Researcher: The target is an L,D-TPase catalytic domain-containing protein: MALAIAGTMVGGGMDVAQGSTSVRSEAAAERRASSGPFSLVVDLSDRELYVMRGDEVERTYPVAVGKAEHPTPRGAFNVRRLIWNPRWVPPDAEWARNRRARAPGDPRNPMGRVKIFFREPDYYIHGTHQEDTLGQAESHGCIRMRNADVIELARMVMENGGARRSPTWFRQVINRVRSTAEVGLSSPVTLRIRE

The starting nanobody, numbered sequentially along its chain, is: QVQLVESGGGLVQAGGSLRLSCAASGSTAGFSSMGWYRQAPGKQRELVAAIHKAGFTSYADSVKGRFTISRDNAKNTVYLQMNSLKPGDTAVYYCNLELRIGFNTYDYWGQGTQVTVSS

Co-folded model of the target and the binder:
């Protein structure tokens, strides 16, 4: 039973320690696969937002989605900006007709703590305090998330969208609820909305 | 109201394979994921693999490429195929079902099944 591997390859050509070899290549491939591209998927029927790294889920969030009369758009979108602590101006729509504008940080502001635009100007993922309807098809075309969840998502979107900030910057926007901050992404984040 | 029954654990030599099954019964409407966690003595329970309602999967780094999770919708059963088992995979394996109702998350757990990998 000859071990052709040990006698010939090691003795003949192994002057170079740097040129090793398939083991390091396989480890590098595994790291690239596990760190795959950052993207978002919203599944409307499941009412879930998936934070993806390549083909794998990194994190999930429950969402509220558009109802049949005002459906959430399907397709592929690019997230290019977001607003921390947004003000709210009621849209020109029947359901919002007797609503008042709300300042940033107002407990009655329906946008909550973050607005993440996926189709300009009127479609975004945003926070909310009205958790009783989340996970059901009860929104007017936008995607709603718990405030704690959209804050986490916004940090990931900024970090992966070319808008990295210091931990101090994030503490300030999180703590100063009346202070609006708009952020543009130099590397748009892909959002796919399906089903 | 939800019950989970695991099967398929046991003793296996290193390099061997096992297939775990978890059958769910009761009200599973609103499930967001099913999967497997494991707990070795003196350690915290850790995720092994999950399959989400939309069909996406999650794996612990330590099991990627060796373990495969799958779901049979008709039988309401999730499977964990465990290949190339190592002594470090020795643990009690728990089936988990995660329900989401609104923003509330409810976890249901099976009784656990022992997996022992001998060197």
């Amino acid at each position: 039973m000859a071990l052709a591997i040990a006698g010939t390859m090691v003795g003949g050509g192994m002057d170079v320690a740097q040129g090793s070899t398939s083991v390091r290549s396989e480890a590098a491939a595994e790291r690239r696969a596990s760190s795959g591209p950052f993207s978002l998927v919203v599944d409307l029927s499941d009412r879930e937002l998936y934070v993806m790294r390549g083909d794998e889920v990194e994190r999930t969030y429950p969402v509220a989605v558009g109802k049949a009369e005002h459906p959430t758009p399907r397709g592929a979108f690019n997230v290019r900006r977001l607003i921390w602590n947004p003000r709210w101006v009621p849209p020109d729509a029947e359901w919002a007709r007797n609503r008042r504008a709300r300042a940033p940080g107002d407990p009655r502001n329906p946008m909550g703590r973050v607005k993440i635009f996926f189709r300009e100007p009127d479609y975004y993922i945003h926070g909310t305090h009205q958790e009783d309807t989340l996970g059901q098809a009860e929104s007017h075309g936008c995607i709603r998330m718990r405030n704690a969840d959209v804050i986490e998502l916004a940090r990931m979107v900024m970090e992966n969208g070319g808008a990295r900030r210091s931990p101090t910057w994030f503490r300030q926007v999180i703590n100063r609820v009346r202070s609006t901050a708009e952020v543009g992404l130099s590397s748009p984040v892909t959002l796919r909305i399906r089903e | 109201q939800v019950q989970l029954v695991e099967s398929g654990g046991g003793l296996v030599q290193a390099g061997g394979s096992l297939r775990l099954s978890c059958a769910a019964s009761g009200s599973t409407a609103g499930f967001s994921s099913m999967g497997w966690y494991r707990q070795a003595p003196g350690k915290q329970r850790e995720l092994v693999a999950a399959i989400h309602k939309a069909g996406f999967t999650s794996y612990a780094d330590s099991v990627k490429g060796r373990f495969t999770i799958s779901r049979d919708n008709a039988k309401n059963t999730v499977y964990l195929q465990m290949n190339s088992l190592k002594p470090g995979d020795t643990a009690v394996y728990y089936c988990n079902l995660e329900l989401r109702i609104g923003f509330n998350t409810y976890d249901y757990w099976g009784q656990g099944t022992q997996v022992t990998v001998s060197s």

Modeller: All structures and outcomes here are computed predictions, untested by experiment.

Researcher: The first trial changes binder His52 to Arg, Thr57 to Lys and Phe103 to Ile. His52 touches target Tyr50 and Val57, Thr57 pairs backbones with that valine, and Phe103 meets target Pro62, Leu134 and Arg146. Is predicted binding up, down or flat?

Modeller: Down. The variant has no reliable placement on the target, and the three mutations cannot be judged separately.

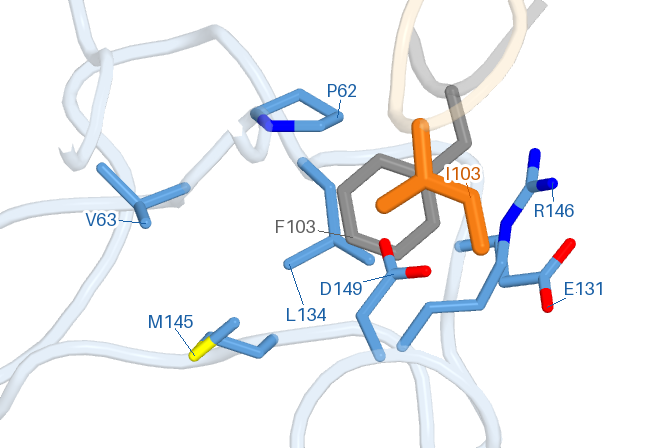
Phe103 to Ile, with the old side chain gray, the new one orange, and target residues including Pro62, Leu134 and Arg146 blue. Each close-up shows one of several predicted models, with close polar atoms joined by dashes; the discussion ignores those that don't recur across predictions.

Researcher: Binder Ala54 hydrogen-bonds through its backbone to target Asp46 and Arg194, while binder Phe56 lies against target Val41, Tyr50, Met52 and Val57. Are Ala54 to Arg and Phe56 to Lys expected to hurt?

Modeller: Yes, they likely do. The new contacts are uncertain, but lysine's charge would plausibly suit that hydrophobic patch poorly.

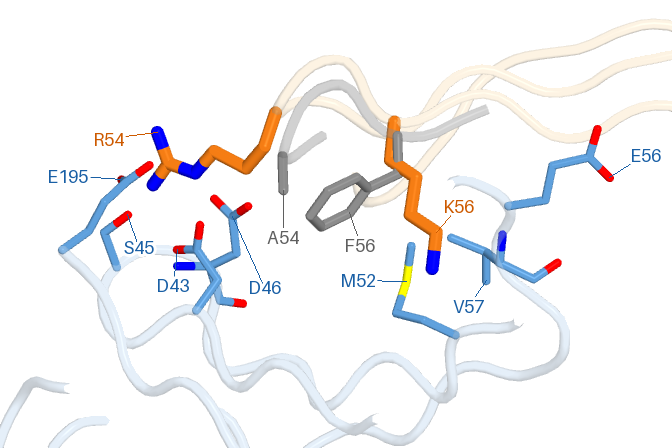
Ala54 to Arg and Phe56 to Lys, near target Asp46, Met52 and Val57.

Researcher: Binder Ser32, in CDR1, only grazes target Glu48. Gain, loss or no change from Ser32 to Asn?

Modeller: A predicted loss, with no dependable pose. So faint a starting contact doesn't explain it.

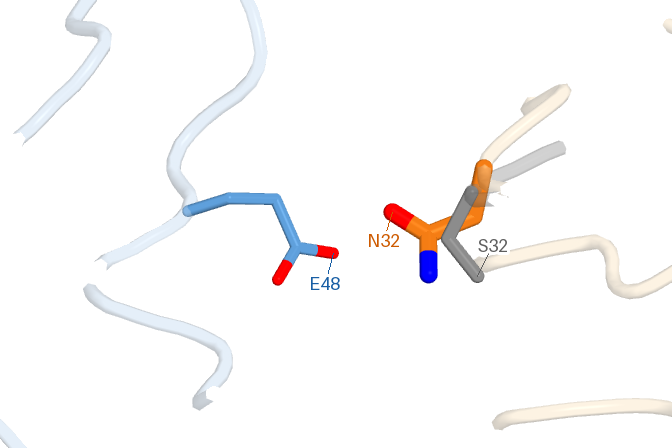
Ser32 to Asn beside target Glu48.

Researcher: Binder Phe103, in CDR3, rests on target Pro62, Leu134 and Arg146. Which way does modelled binding move with Phe103 to His?

Modeller: Downward. No clear arrangement emerges, though a smaller, more polar ring may cover the proline and leucine less well.

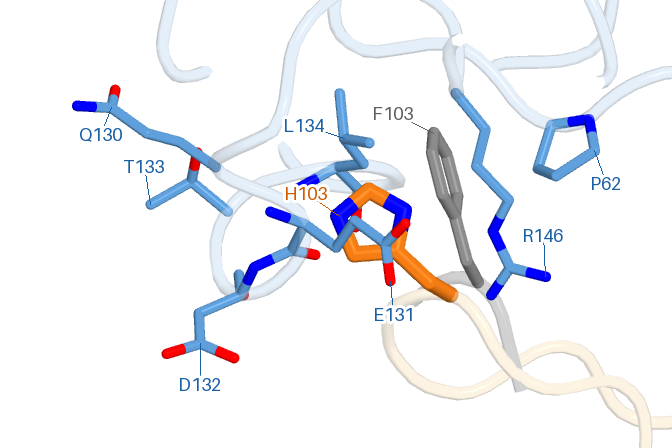
Phe103 to His among target Pro62, Glu131, Leu134 and Arg146.

Researcher: Next come binder Phe56 to Tyr, Ser58 to Thr and Gly102 to Asp. Phe56 covers the hydrophobic patch, Ser58 hydrogen-bonds to target Val57's backbone, and Gly102 brushes target Pro62. A weaker or stronger partner?

Modeller: Weaker, by prediction, and not confidently placed. Burying tyrosine's hydroxyl could be costly, but the other mutations may matter too.

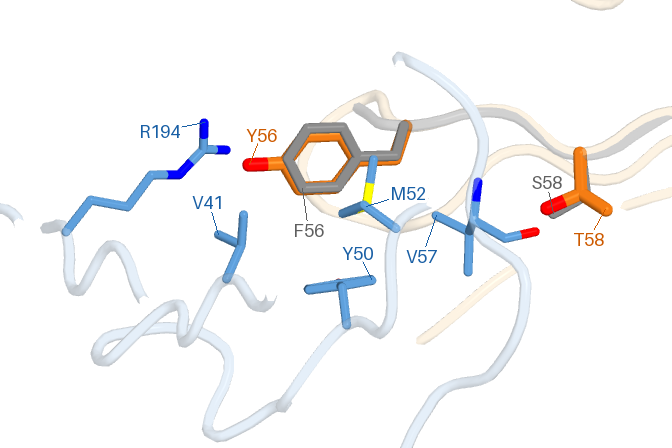
Phe56 to Tyr and Ser58 to Thr, with target Val41, Tyr50, Met52 and Val57.

Researcher: Binder Thr57 shares a backbone hydrogen bond with target Val57. In which direction does Thr57 to Ile push predicted binding?

Modeller: Downward, leaving the pose uncertain. Isoleucine has the same backbone groups, so that contact offers no explanation.

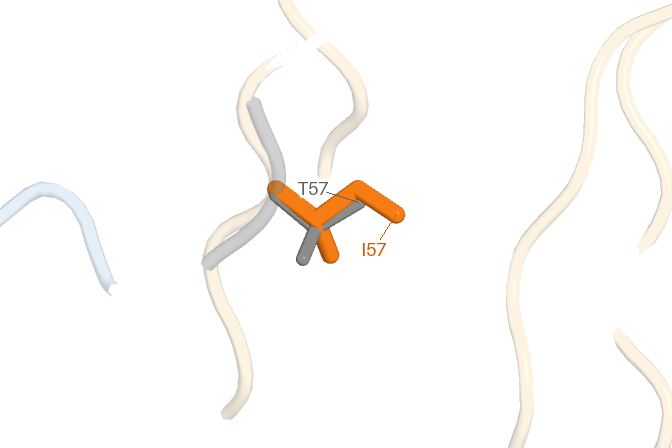
Thr57 to Ile, with no target residue close enough to draw.

Researcher: Binder Ala54 sits against target Tyr50, and binder Asn104 skims target Arg146. With Ala54 to His and Asn104 to Gln, is computed binding up, down or flat?

Modeller: Down. The geometry is unresolved; histidine might crowd a site that fits alanine, though its effect isn't isolated.

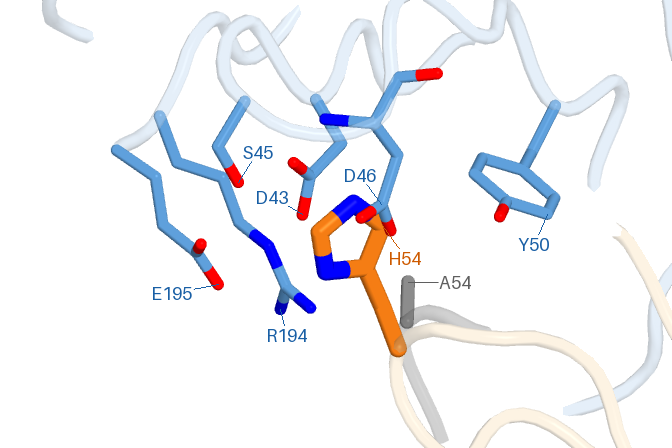
Ala54 to His near target Asp46, Tyr50 and Arg194.

Researcher: Binder Arg100 forms a salt bridge with target Glu48 and a hydrogen bond with target Thr60. Is Arg100 to Val predicted to hurt when joined by Ala54 to Asp, beside target Asp46, and Phe103 to Tyr, over target Pro62?

Modeller: Yes, and no trustworthy pose results. Valine cannot keep the salt bridge, and aspartate may repel target Asp46; either could contribute.

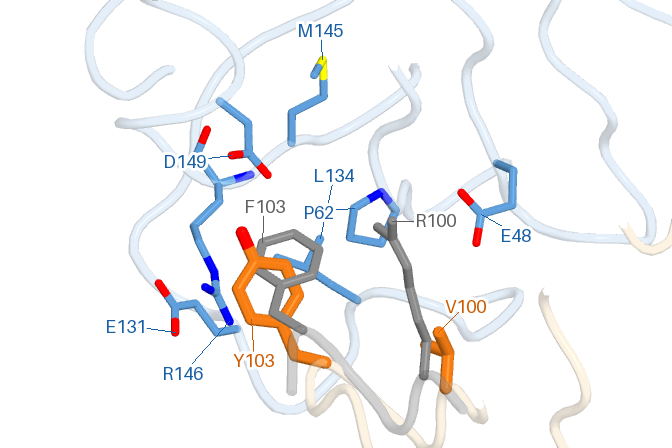
Phe103 to Tyr and Arg100 to Val, with target Glu48, Pro62 and Arg146.

Researcher: Binder Lys53 touches target Asp46, and binder Phe56 covers the patch around target Tyr50. Gain, loss or no change from Lys53 to Tyr with Phe56 to Leu?

Modeller: A computed loss, without reliable contacts. Removing a complementary charge or a broad ring could account for it. The starting design remains the running best.

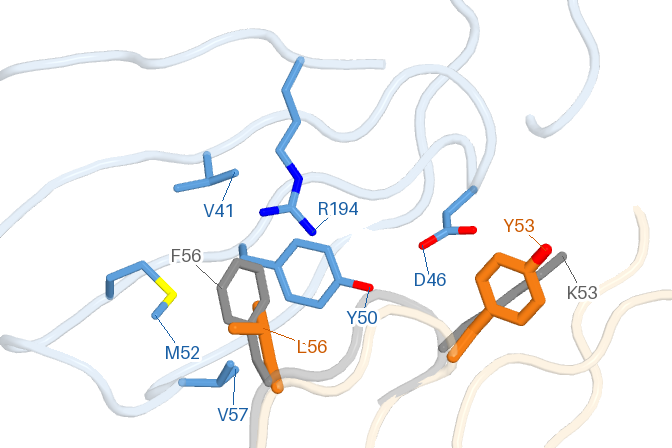
Phe56 to Leu and Lys53 to Tyr, near target Asp46, Tyr50 and Met52.

Researcher: Binder Ala54 has backbone bonds to target Asp46 and Arg194, while binder Tyr59 hardly reaches target Glu56. Which way does predicted binding move with Ala54 to Pro and Tyr59 to Arg?

Modeller: Upward, by a lot, making this the running best. Pro54 has no steady contact, but Arg59 forms a salt bridge and a backbone hydrogen bond with target Glu56. As the pose shifts, binder Lys64 loses its bridge to that glutamate, and binder Phe31 meets target Asp46, Glu48 and Tyr50. The new charge pairing may help, as may proline stiffening CDR2.

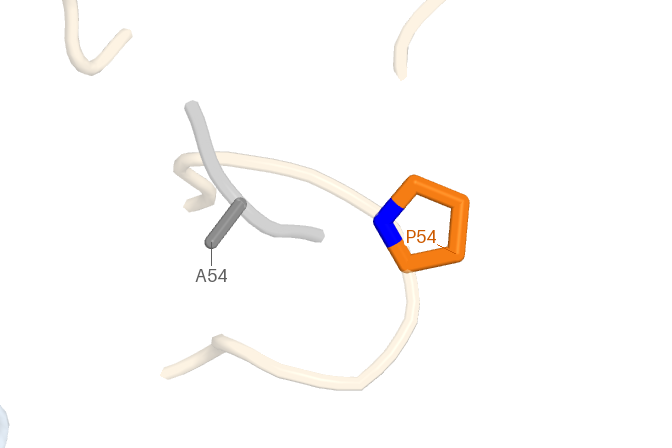
Ala54 to Pro, with no target residue within drawing range.

Researcher: On that design, binder Gly55 grazes target Met52 and Asp55, binder Arg59 pairs with target Glu56, and binder Asn96 has no steady contact. Do Gly55 to Met, Arg59 to Tyr and Asn96 to Ile make a weaker or stronger partner?

Modeller: Far weaker in the prediction, with no settled placement. Losing the salt bridge is one plausible cause, and losing glycine's backbone freedom is another.

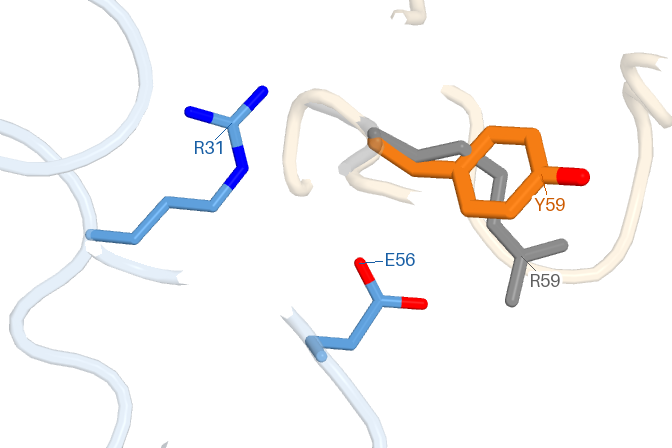
Arg59 to Tyr beside target Arg31 and Glu56.

Researcher: Binder Lys53 now forms salt bridges with target Asp43 and Asp46, and binder Phe103 contacts target Pro62, Glu131, Leu134 and Arg146. Where do Lys53 to Asp and Phe103 to Trp push modelled binding?

Modeller: Sharply downward. The pose is doubtful, but aspartate would face two like charges, and tryptophan may be too bulky.

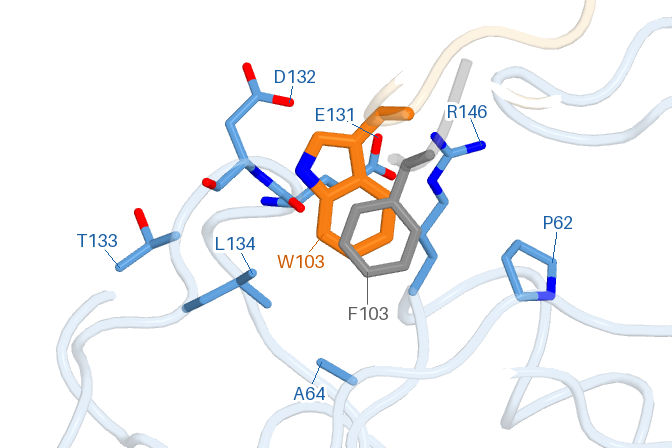
Phe103 to Trp among target Pro62, Glu131, Leu134 and Arg146.

Researcher: Binder Glu98 makes no consistent target contact. Up, down or flat for predicted binding with Glu98 to Gln?

Modeller: Up, and it joins the running best. Gln98 has no steady contact either, but the pose shifts: binder Asn104 hydrogen-bonds to target Arg146, binder Arg59 settles against target Glu56, and binder Phe31 leaves target Tyr50. Removing the negative charge may help indirectly.

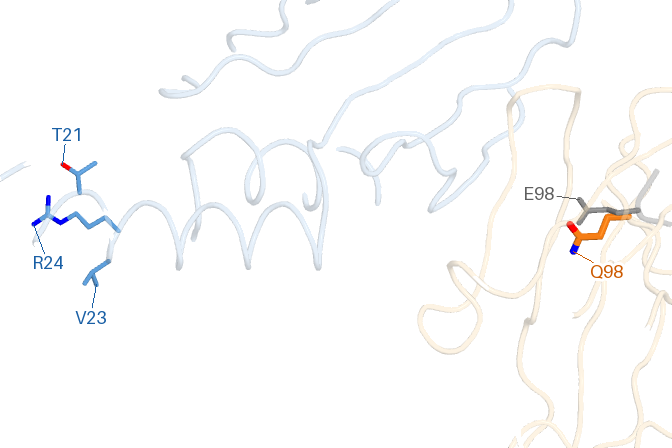
Glu98 to Gln, with target Thr21, Val23 and Arg24.

Researcher: Binder Phe31 touches target Asp46 and Glu48, and binder Lys53 still bridges target Asp43 and Asp46. Are Phe31 to Tyr and Lys53 to Leu expected to hurt?

Modeller: Yes, badly, and no convincing complex emerges. Leucine cannot pair with those aspartates, a likely cost, although the tyrosine may share the blame.

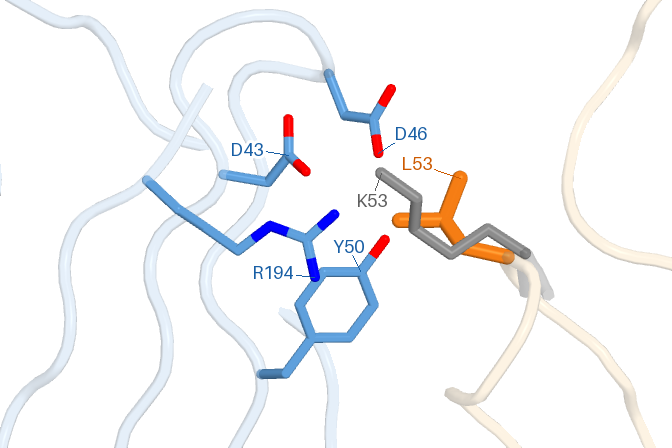
Lys53 to Leu near target Asp43, Asp46, Tyr50 and Arg194.

Researcher: Binder Gly102 brushes target Pro62, while binder Phe103 lies across target Pro62, Val63, Ala64, Glu131 and Arg146. Gain, loss or no change from Gly102 to Ser with Phe103 to Tyr?

Modeller: Essentially no predicted change, so the running best stands. Ser102 finds no stable partner, while Tyr103 hydrogen-bonds to the backbones of target Val63 and Leu134. Binder Phe31 loses its contacts in the shifted pose, so gains and losses may cancel.

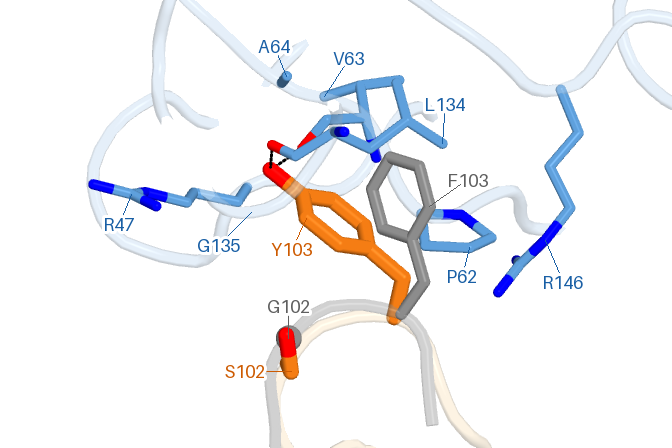
Phe103 to Tyr and Gly102 to Ser, with target Pro62, Val63, Leu134 and Arg146.

Researcher: Starting from those same phenylalanine contacts, which way does computed binding move with Phe103 to Tyr alone?

Modeller: Downward. Tyr103 touches only target Pro62 and Arg146, and binder Asn104 loses its hydrogen bond. Serine at binder position 102 apparently offsets the tyrosine's cost, perhaps by helping its hydroxyl find partners.

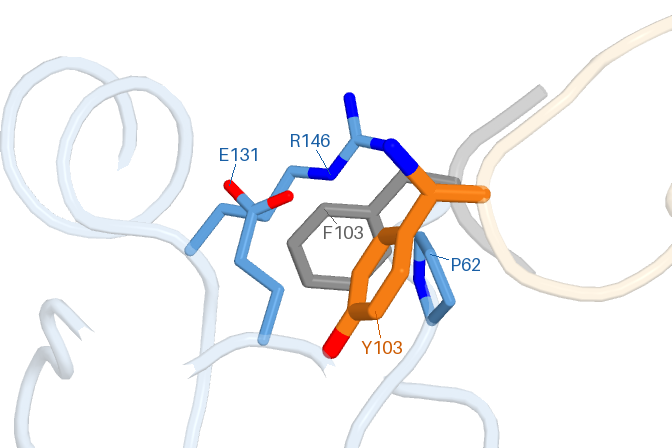
Phe103 to Tyr beside target Pro62, Glu131 and Arg146.

Researcher: Binder Ser32 now lacks a steady contact, binder Thr57 pairs backbones with target Val57, and binder Phe103 spans the surface between target Pro62 and Arg146. Do Ser32 to Thr, Thr57 to Val and Phe103 to Met make a weaker or stronger partner?

Modeller: Stronger, the prediction suggests, and all three are kept. Thr32 just reaches target Glu48, and binder Val57 retains the backbone pairing. Met103 rests on target Pro62 and Val63, keeping a backbone bond to target Arg146. The pose shifts, bringing binder Pro54 onto target Tyr50 while binder Phe31 loses its contacts. Flexible, nonpolar methionine may fit well here, but no single mutation can take the credit.

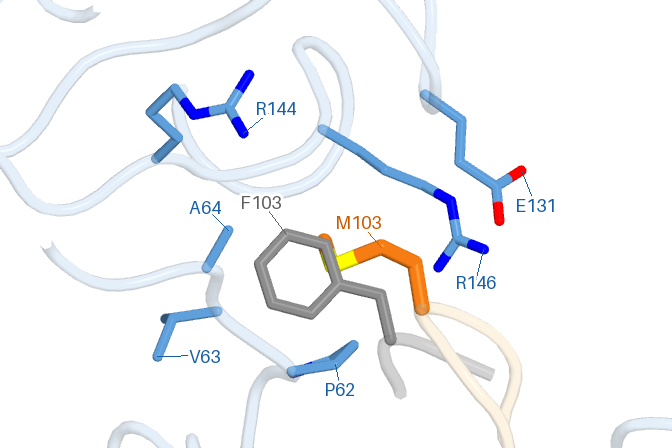
Phe103 to Met among target Pro62, Val63, Ala64 and Arg146.

Researcher: Which design is best overall?

Modeller: The one carrying Ser32 to Thr, Ala54 to Pro, Thr57 to Val, Tyr59 to Arg, Glu98 to Gln and Phe103 to Met. It has a confidently modelled interface and is predicted to bind far better than the start: QVQLVESGGGLVQAGGSLRLSCAASGSTAGFTSMGWYRQAPGKQRELVAAIHKPGFVSRADSVKGRFTISRDNAKNTVYLQMNSLKPGDTAVYYCNLQLRIGMNTYDYWGQGTQVTVSS

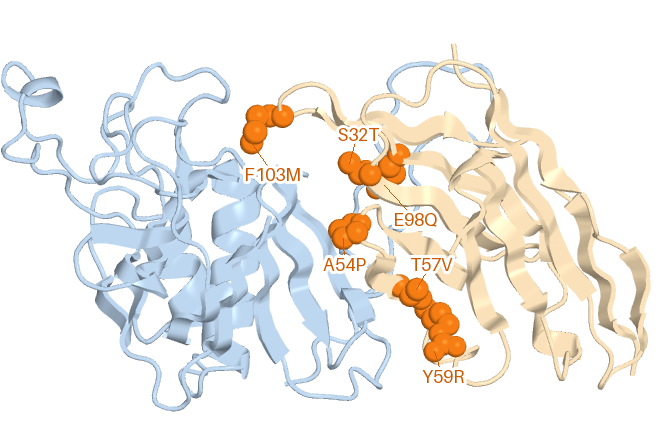
The final complex, with the target pale blue, the binder pale orange and the changed side chains as orange spheres.

Researcher: What does this target want from a binder?

Modeller: The predictions favor a CDR2 with a hydrophobic centre and positive flanks. Binder Phe56 and His52 cover the patch around target Tyr50 and Val57, with compact Pro54 alongside. Binder Lys53 and Arg59 pair with target Asp46 and Glu56, while binder Val57 and Ser58 hydrogen-bond to the target's backbone.

In CDR3, they favor Arg100 facing target Glu48, Asn104 bonding to target Arg146, neutral glutamine over glutamate at 98, and methionine or phenylalanine at 103 against target Pro62.

As single binder mutations, they disfavor asparagine at 32, isoleucine at 57, and histidine or tyrosine at 103. Less certainly, because these mutations come in combinations, they argue against replacing Phe56, putting a large or charged side chain at 54, or removing the positive charge at 53, 59 or 100.